A nanobody against the Mth938-like domain-containing protein

We start with a nanobody of 125 residues, modelled with its three CDR loops and part of its framework against one face of the Mth938-like domain-containing protein. All the structures here are computed, not measured, and so is every verdict on whether a mutation helps, harms or leaves binding alone.

The target sequence is: MLTDKPSPKIDDFRFGRIIINNKPYHHDVIIFPDHIKPNWRRKEGHMLYVEDLEEVLAYSPDKLIVGCGTFSKMKVPESTLEILKSKGINVVVQKTQEACKTYNQLKQKSNIVAALHLTC

The starting nanobody is: EVQLVESGGGLVQPGGSLRLSCAASGVTFDILGTGWFRQAPGKGREFVATHFTLFGKDRTNYADSVKGRFTISRDNAGNSVYLQMNSLRAEDTAVYYCLFKIKISPDSSEAYRYWGQGTQVTVSS

Predicted structure:
């Protein structure tokens, strides 16, 4: 890391609400080391395609943590995973509560982005 | 060994232009993407611009604060990346770092993020 500023910290998560650096968010988010993208939407609400992740691809993190919802209703196609891997991005897919814990544990160790579905 | 050399920084008045260059040497395996980040004193490093390919097409992305003013480009061989900075503002003052993401082997998806040493851009009257 080339900065003293820490990556955003997830303070709390519950169904439909996440608190990041003491600010609440009520829609899906992508957390980057230097900013937060609020109100993240996908073209098809239950599927995560590479087109939904263009800003992640542009940021080019070492790792992407995907929170696929409390009940894993957001699906990540193998084709999406293959494209991310081809760009040197290691992908972890977890239920969102677990994804939040993983993000907080790893955020200072590597360049990590988290894409989080907050509901189902 | 991969080495990145940035150039093109300097002092410029508000509204002026600068062109940053970054040349990579020692590149053995595929370059997966290139970009520019910047860091002002006492602040975190922030994303500025990237260039990468997706489905065989060139893609660029810019931080909102620089859209319409900065343009990233690459040469035909892809071992140099440039940042054209127009309509510069005092808030653009920072050390600019180039980034190359380069595979570490021919048969792995693993890649490293290589950074230049930085070039200072100062926008002041």
């Amino acid at each position: 890391m080339l900065t003293d500023k820490p990556s955003p910290k997830i303070d709390d998560f519950r169904f439909g609400r996440i608190i990041i650096n003491n600010k609440p968010y009520h829609h899906d988010v992508i957390i980057f080391p230097d900013h937060i993208k609020p109100n993240w939407r996908r073209k098809e609400g239950h599927m995560l395609y590479v087109e939904d992740l263009e800003e992640v691809l542009a940021y080019s993190p070492d790792k992407l943590i995907v929170g696929c919802g409390t009940f894993s209703k957001m699906k990540v196609p193998e084709s999406t995973l293959e494209i991310l891997k081809s760009k040197g991005i290691n992908v972890v897919v977890q239920k969102t509560q677990e994804a939040c814990k993983t993000y907080n544990q790893l955020k200072q160790k590597s360049n990590i982005v988290a894409a989080l579905h907050l509901t189902c | 060994e991969v080495q990145l050399v940035e150039s093109g920084g300097g002092l410029v008045q508000p509204g002026g232009s600068l062109r940053l260059s970054c040349a990579a040497s020692g590149v053995t395996f595929d370059i997966l993407g290139t970009g520019w980040f910047r860091q002002a004193p006492g602040k975190g490093r922030e994303f500025v611009a990237t260039h990468f390919t997706l489905f065989g097409k060139d893609r660029t992305n810019y931080a909102d604060s620089v859209k319409g003013r900065f343009t990233i480009s690459r040469d035909n061989a892809g071992n140099s990346v440039y940042l054209q900075m127009n309509s510069l503002r005092a808030e653009d003052t920072a050390v600019y770092y180039c980034l190359f993401k380069i595979k570490i082997s021919p048969d792995s998806s693993e890649a490293y993020r290589y950074w230049g040493q930085g070039t200072q851009v100062t926008v002041s009257s």

Numbering runs sequentially along each chain, not by an antibody scheme. The binder's CDR2 lies across two target helices, with Phe52, Leu54 and Phe55 covering a nonpolar patch formed by the target's Val50, Leu57, Ala58 and Ile83. Binder framework residues Phe37 and Phe47 rest against target Tyr59. From CDR1, Leu32 touches target Lys87, while CDR3 sends Lys101 and Arg113 toward the target loop around Ser60. Each variant is made from the working design, the best so far, and compared with it.

We begin with K101S in CDR3, and the variant ranks far lower. The binder's Lys101 hydrogen-bonds to target Ser60 and to the backbone of Pro61, Lys87 and Gly88. With serine, the complex cannot be placed reliably. A long side chain ending in a positive charge suits a cluster of backbone oxygens, and serine probably lacks both the reach and the charge.

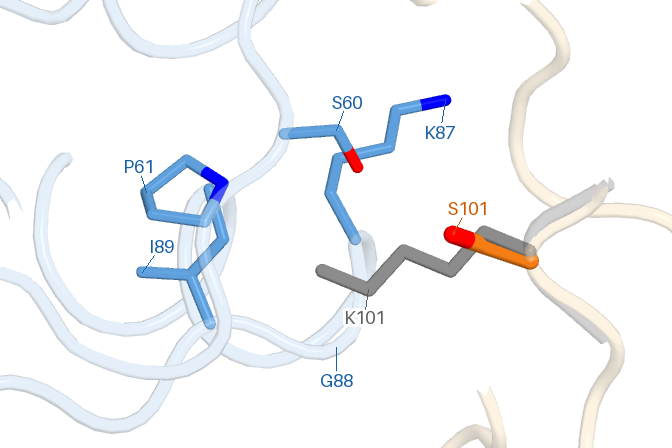
K101S laid onto the earlier pose near target Ser60, Pro61, Lys87 and Gly88, with the old side chain gray, the new one orange and target residues blue. Dashes in these pictures mark polar contacts in a single prediction; the discussion ignores those that don't recur across predictions.

T50L, in CDR2, is expected to reduce affinity sharply. The binder's Thr50 sits against target Ala58 and hydrogen-bonds to its backbone. With leucine, no dependable binding geometry emerges. Leucine is bulkier and has no hydroxyl, so either crowding or the lost bond could be responsible.

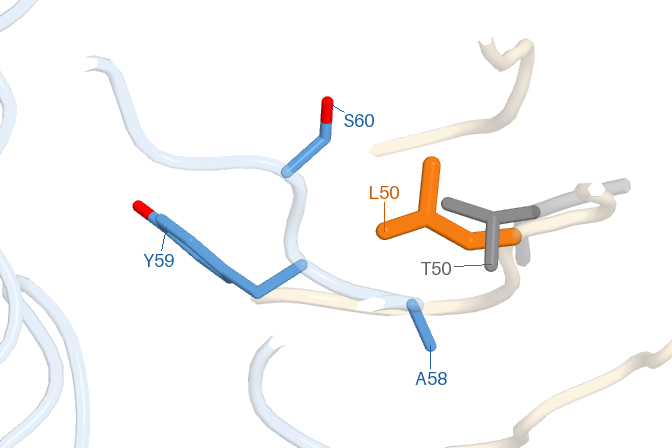
T50L beside target Ala58, Tyr59 and Ser60.

Next come L32Q in CDR1 and R59L in CDR2, and their predicted effect is strongly negative. In the working design, Leu32 leans on target Lys87 and Arg59 forms a salt bridge with target Glu54. The variant's position on the target is uncertain. It gives up a nonpolar side chain and a charge pair at once, so we cannot divide the blame.

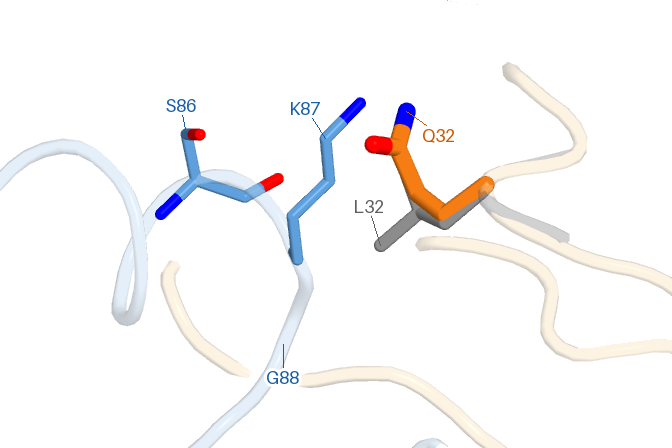
L32Q laid onto the earlier pose, with target Ser86, Lys87 and Gly88.

With R113K in CDR3, the design ranks lower. Arginine hydrogen-bonds to the backbone of target Tyr59 and Ser60 and touches Asn111. Lysine keeps the Ser60 bond and finds a salt bridge with Asp62, but loses the rest. Evidently, keeping the charge does not guarantee an equivalent fit.

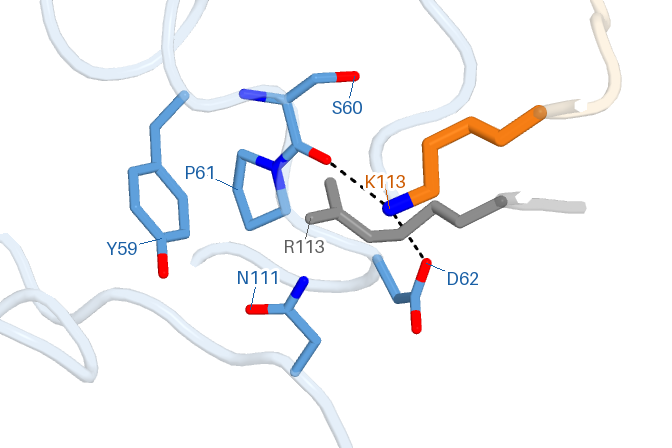
R113K among target Tyr59, Ser60, Asp62 and Asn111.

The combination of F55Y, R59Y and R113V is computed to be highly unfavorable. It adds a hydroxyl to the binder ring that covers target Val50 and Ile83, removes the charge facing Glu54, and takes away the arginine bonded to the Tyr59 and Ser60 backbone. No trustworthy arrangement of the complex remains, and no single mutation can be singled out.

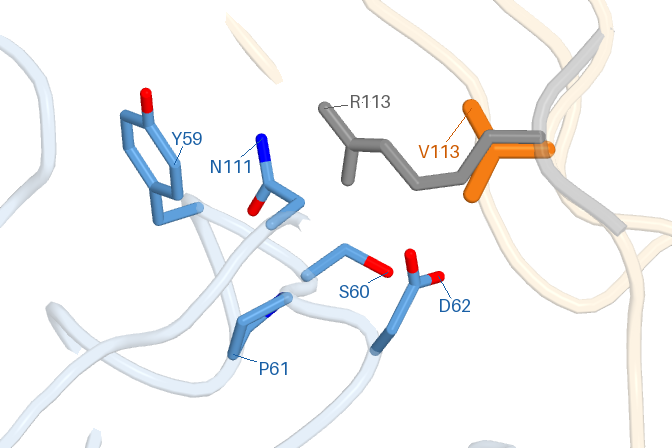
R113V laid onto the earlier pose, near target Tyr59, Ser60 and Asn111.

I31V, in CDR1, ranks about level with the working design. Neither isoleucine nor valine makes lasting contact with the target, so trimming one carbon plausibly matters little. We keep Ile31.

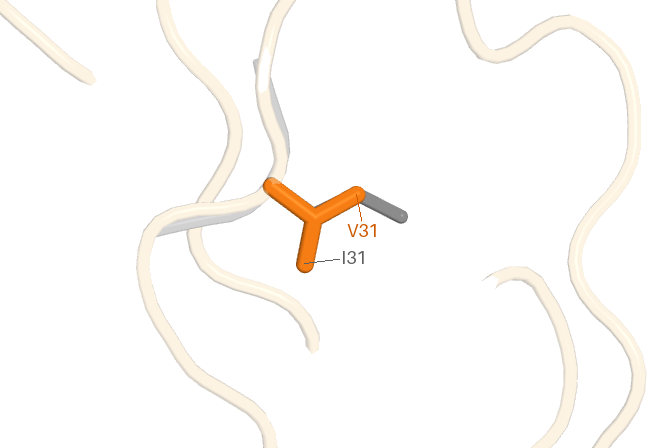
I31V, with no target residue close enough to draw.

Now take T34Q in CDR1 with T53E in CDR2. This variant ranks higher and becomes the working design. Binder position 34 stays off the target, and position 53 keeps its hydrogen bond to target Lys87, made through the binder's backbone. Next door, Phe52 gains contact with target Glu54. A glutamate near a lysine may be electrostatically helpful, but no salt bridge appears, and the credit belongs to the pair.

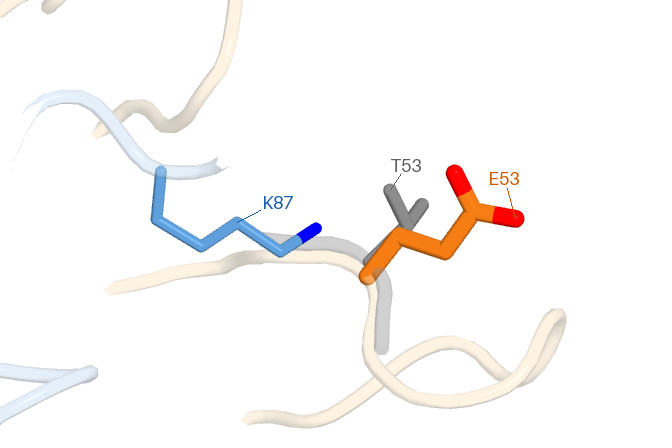
T53E next to target Lys87.

T50W, F52Y and E53Q, all in CDR2, are together expected to reduce affinity greatly. Trp50 still hydrogen-bonds to the backbone of target Ala58 and now touches Ser60, Gln53 keeps the bond to Lys87, and binder Lys101 adds a bond to the Ser60 backbone. But Tyr52 no longer reaches target Glu54, and binder Leu54 loses target Leu57. The extra bulk may disturb how the loop lies on the helix, though no one mutation is isolated.

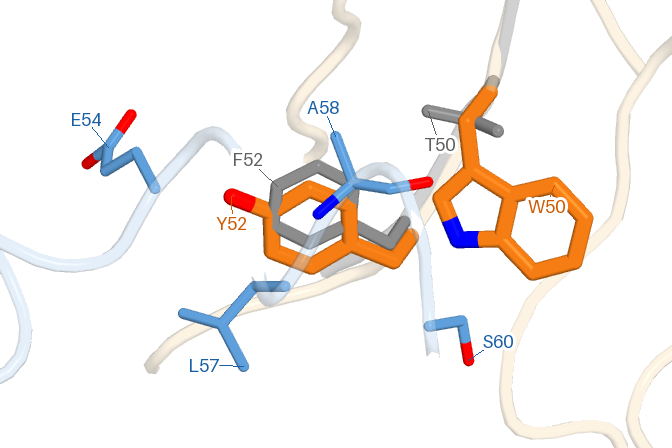
F52Y and T50W against target Glu54, Leu57, Ala58 and Ser60.

For F29G and D30E in CDR1 with Y112E in CDR3, the predicted effect is positive, and all three are carried forward. None of these positions touches the target steadily, before or after, so the contacts do not explain the gain. A change in loop shape or overall charge is possible.

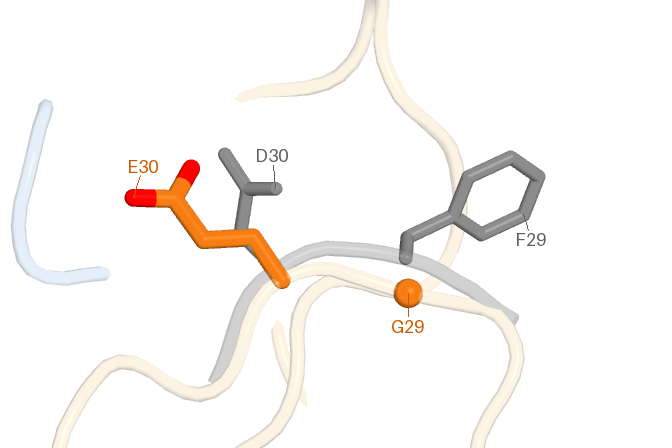
F29G and D30E, with no target residue near enough to show.

K101E with R113N ranks much lower. In the working design, both CDR3 side chains hydrogen-bond to the target's Ser60 region, and Arg113 also bonds to Asn111. The variant has no well-defined placement. Glutamate would bring a negative charge to the backbone oxygens that receive Lys101, a likely mismatch, although the asparagine may contribute too.

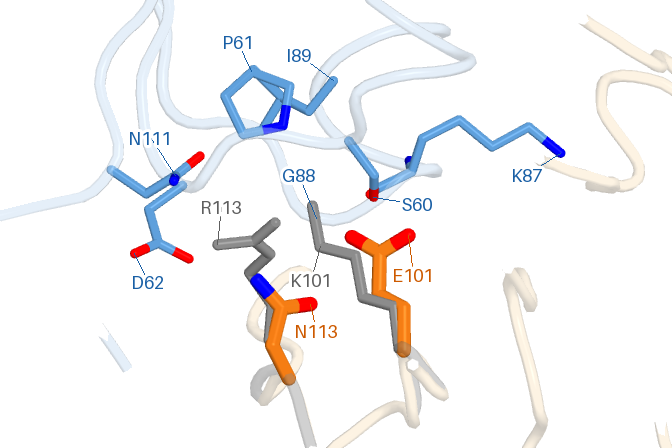
K101E and R113N laid onto the earlier pose, near target Ser60, Pro61, Gly88 and Asn111.

L32D, R59K and S109L, one in each CDR, are computed to be very unfavorable as a set. Asp32 forms a salt bridge with target Lys87. Lys59 forms another with Glu54, which Arg59 only grazes in the working design, and Leu109 touches Lys85 as serine does. Meanwhile, binder Phe52 loses Glu54 and binder Lys101 loses its bond to the Gly88 backbone. Exposed salt bridges compete with water, and these may not repay the disturbance nearby.

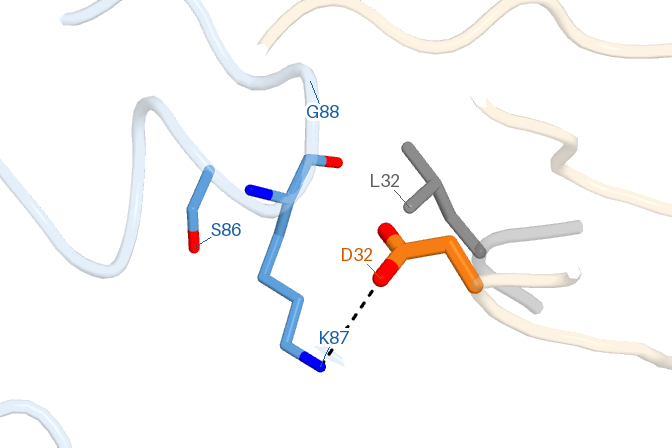
L32D beside target Ser86, Lys87 and Gly88.

K101S now returns on the updated working design, and its predicted effect is strongly negative. The lysine's bonds to target Ser60, Pro61, Lys87 and Gly88 are the same as at the start, and without it the docking again becomes unreliable. The gains made elsewhere do not compensate.

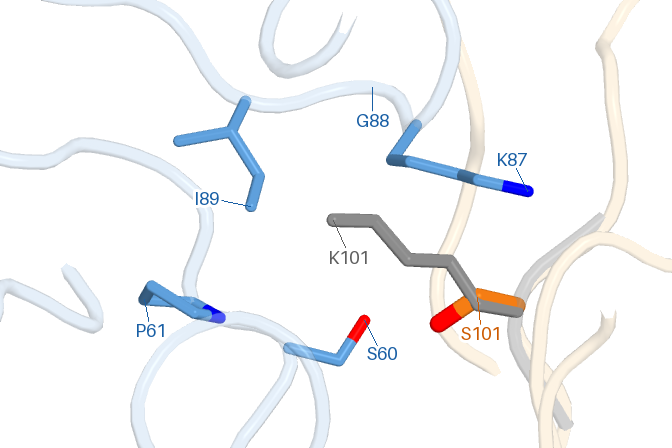
K101S laid onto the preceding design's pose, with target Ser60, Pro61, Lys87 and Gly88.

E53W with K101W ranks far below the working design. Here the nanobody adopts a different pose. Trp53 lands on target Leu2 instead of bonding to Lys87, and Trp101 contacts and hydrogen-bonds to Glu55, away from the lysine's site. These contacts suggest displacement from the original fit, which either tryptophan could cause.

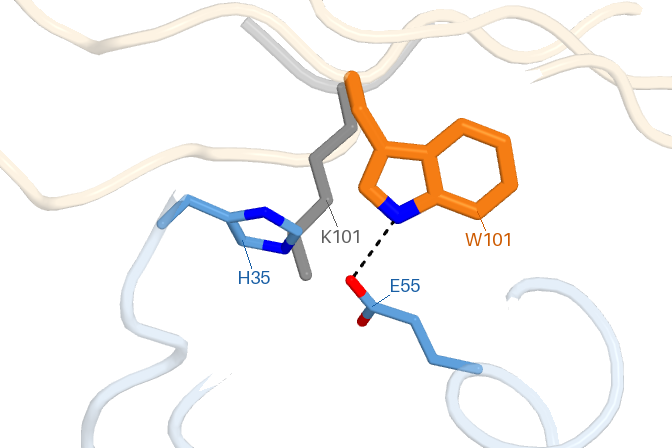
K101W near target His35 and Glu55, with the old binder laid onto the new pose.

The set E30S, E53T and I104A is expected to reduce affinity. Binder positions 30 and 104 have no stable target contact in either form, and Thr53 keeps the backbone bond to target Lys87. The visible loss is elsewhere, in the hydrogen bond from binder Arg113 to target Asn111. The result is compatible with a preference for Glu53, but does not establish one.

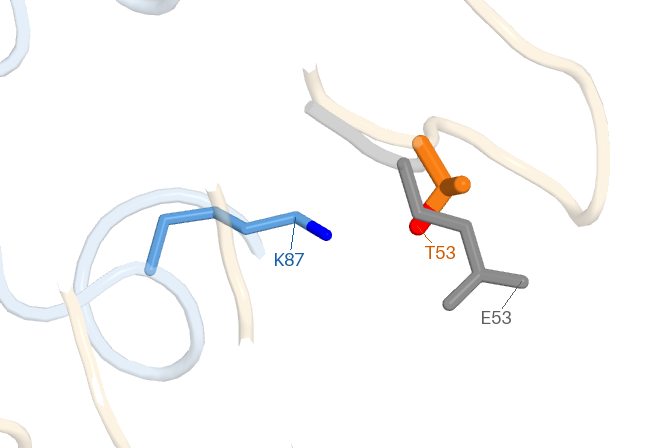
E53T alongside target Lys87.

G33V, in CDR1, is computed to be favorable, and it joins the working design. Glycine makes no persistent contact, whereas valine reaches target Ser60. Binder Thr50 loses its close packing with Ala58, and binder Arg113 its hydrogen bond to Asn111, yet the variant comes out ahead. Since this is a lone mutation, the credit goes to valine, which probably fills a small gap and may also stiffen the loop.

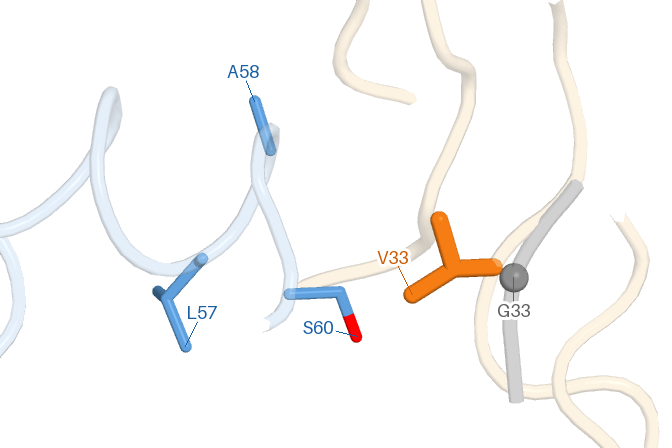
G33V near target Leu57, Ala58 and Ser60.

Combining E53D, R59E and K101L gives a large negative predicted effect. Position 53 is shortened beside target Lys87, an acid replaces the arginine touching target Glu54, and leucine cannot make the hydrogen bonds of Lys101. The binding mode is left unresolved. The earlier serine variants suggest that losing the lysine could be enough, and repulsion at Glu54 may add to it.

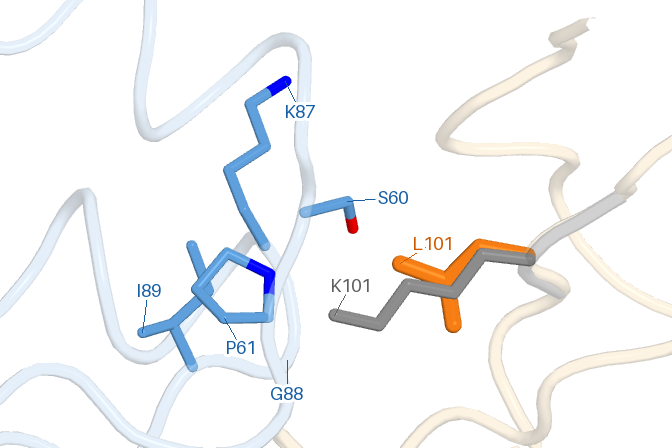
K101L laid onto the earlier pose, among target Ser60, Pro61, Lys87 and Gly88.

R113T is computed to be roughly neutral, so the arginine stays. In this working design, Arg113 bonds to the backbone of target Ser60 and Pro61 and forms a salt bridge with Asp62. Threonine only brushes Asp62, while binder Thr50 regains its packing with Ala58. Lysine ranked lower here in the starting design, so the position's value may depend on its surroundings, and the contacts offer no simple rule.

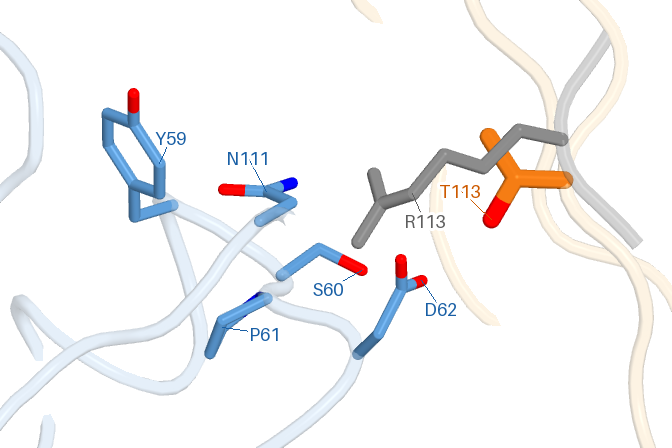
R113T near target Ser60, Pro61, Asp62 and Asn111.

The best design overall is therefore the one reached with G33V. It carries F29G, D30E, G33V, T34Q, T53E and Y112E, ranks far higher than the start, and has a confidently predicted interface.

Its sequence is: EVQLVESGGGLVQPGGSLRLSCAASGVTGEILVQGWFRQAPGKGREFVATHFELFGKDRTNYADSVKGRFTISRDNAGNSVYLQMNSLRAEDTAVYYCLFKIKISPDSSEAERYWGQGTQVTVSS

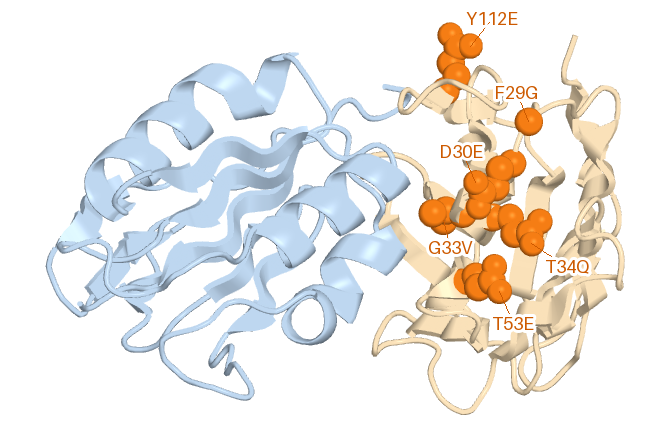
The whole final complex, with the target pale blue, the binder pale orange and side chains that differ from the start as orange spheres.

So what does this target want? Above all, the predictions favor lysine at binder position 101, reaching target Ser60 and the backbone of Pro61, Lys87 and Gly88. They favor small, polar Thr50 at the backbone of target Ala58, and compact, nonpolar Val33 against target Ser60. The binder's Phe52, Leu54 and Phe55 cover the helical patch, its Phe37 and Phe47 meet target Tyr59, and its Leu32 meets target Lys87. Hydrophobic side chains seem suitable at these positions, though none was changed alone.

Glu53 and the mutations away from the interface are supported only as groups, and binder Arg59 was replaced only in combinations, all ranking far lower. Binder position 113 looks more negotiable, accepting threonine in the best design. The predictions argue against replacing Lys101, enlarging Thr50, or trusting a new salt bridge when it comes at the expense of the existing fit.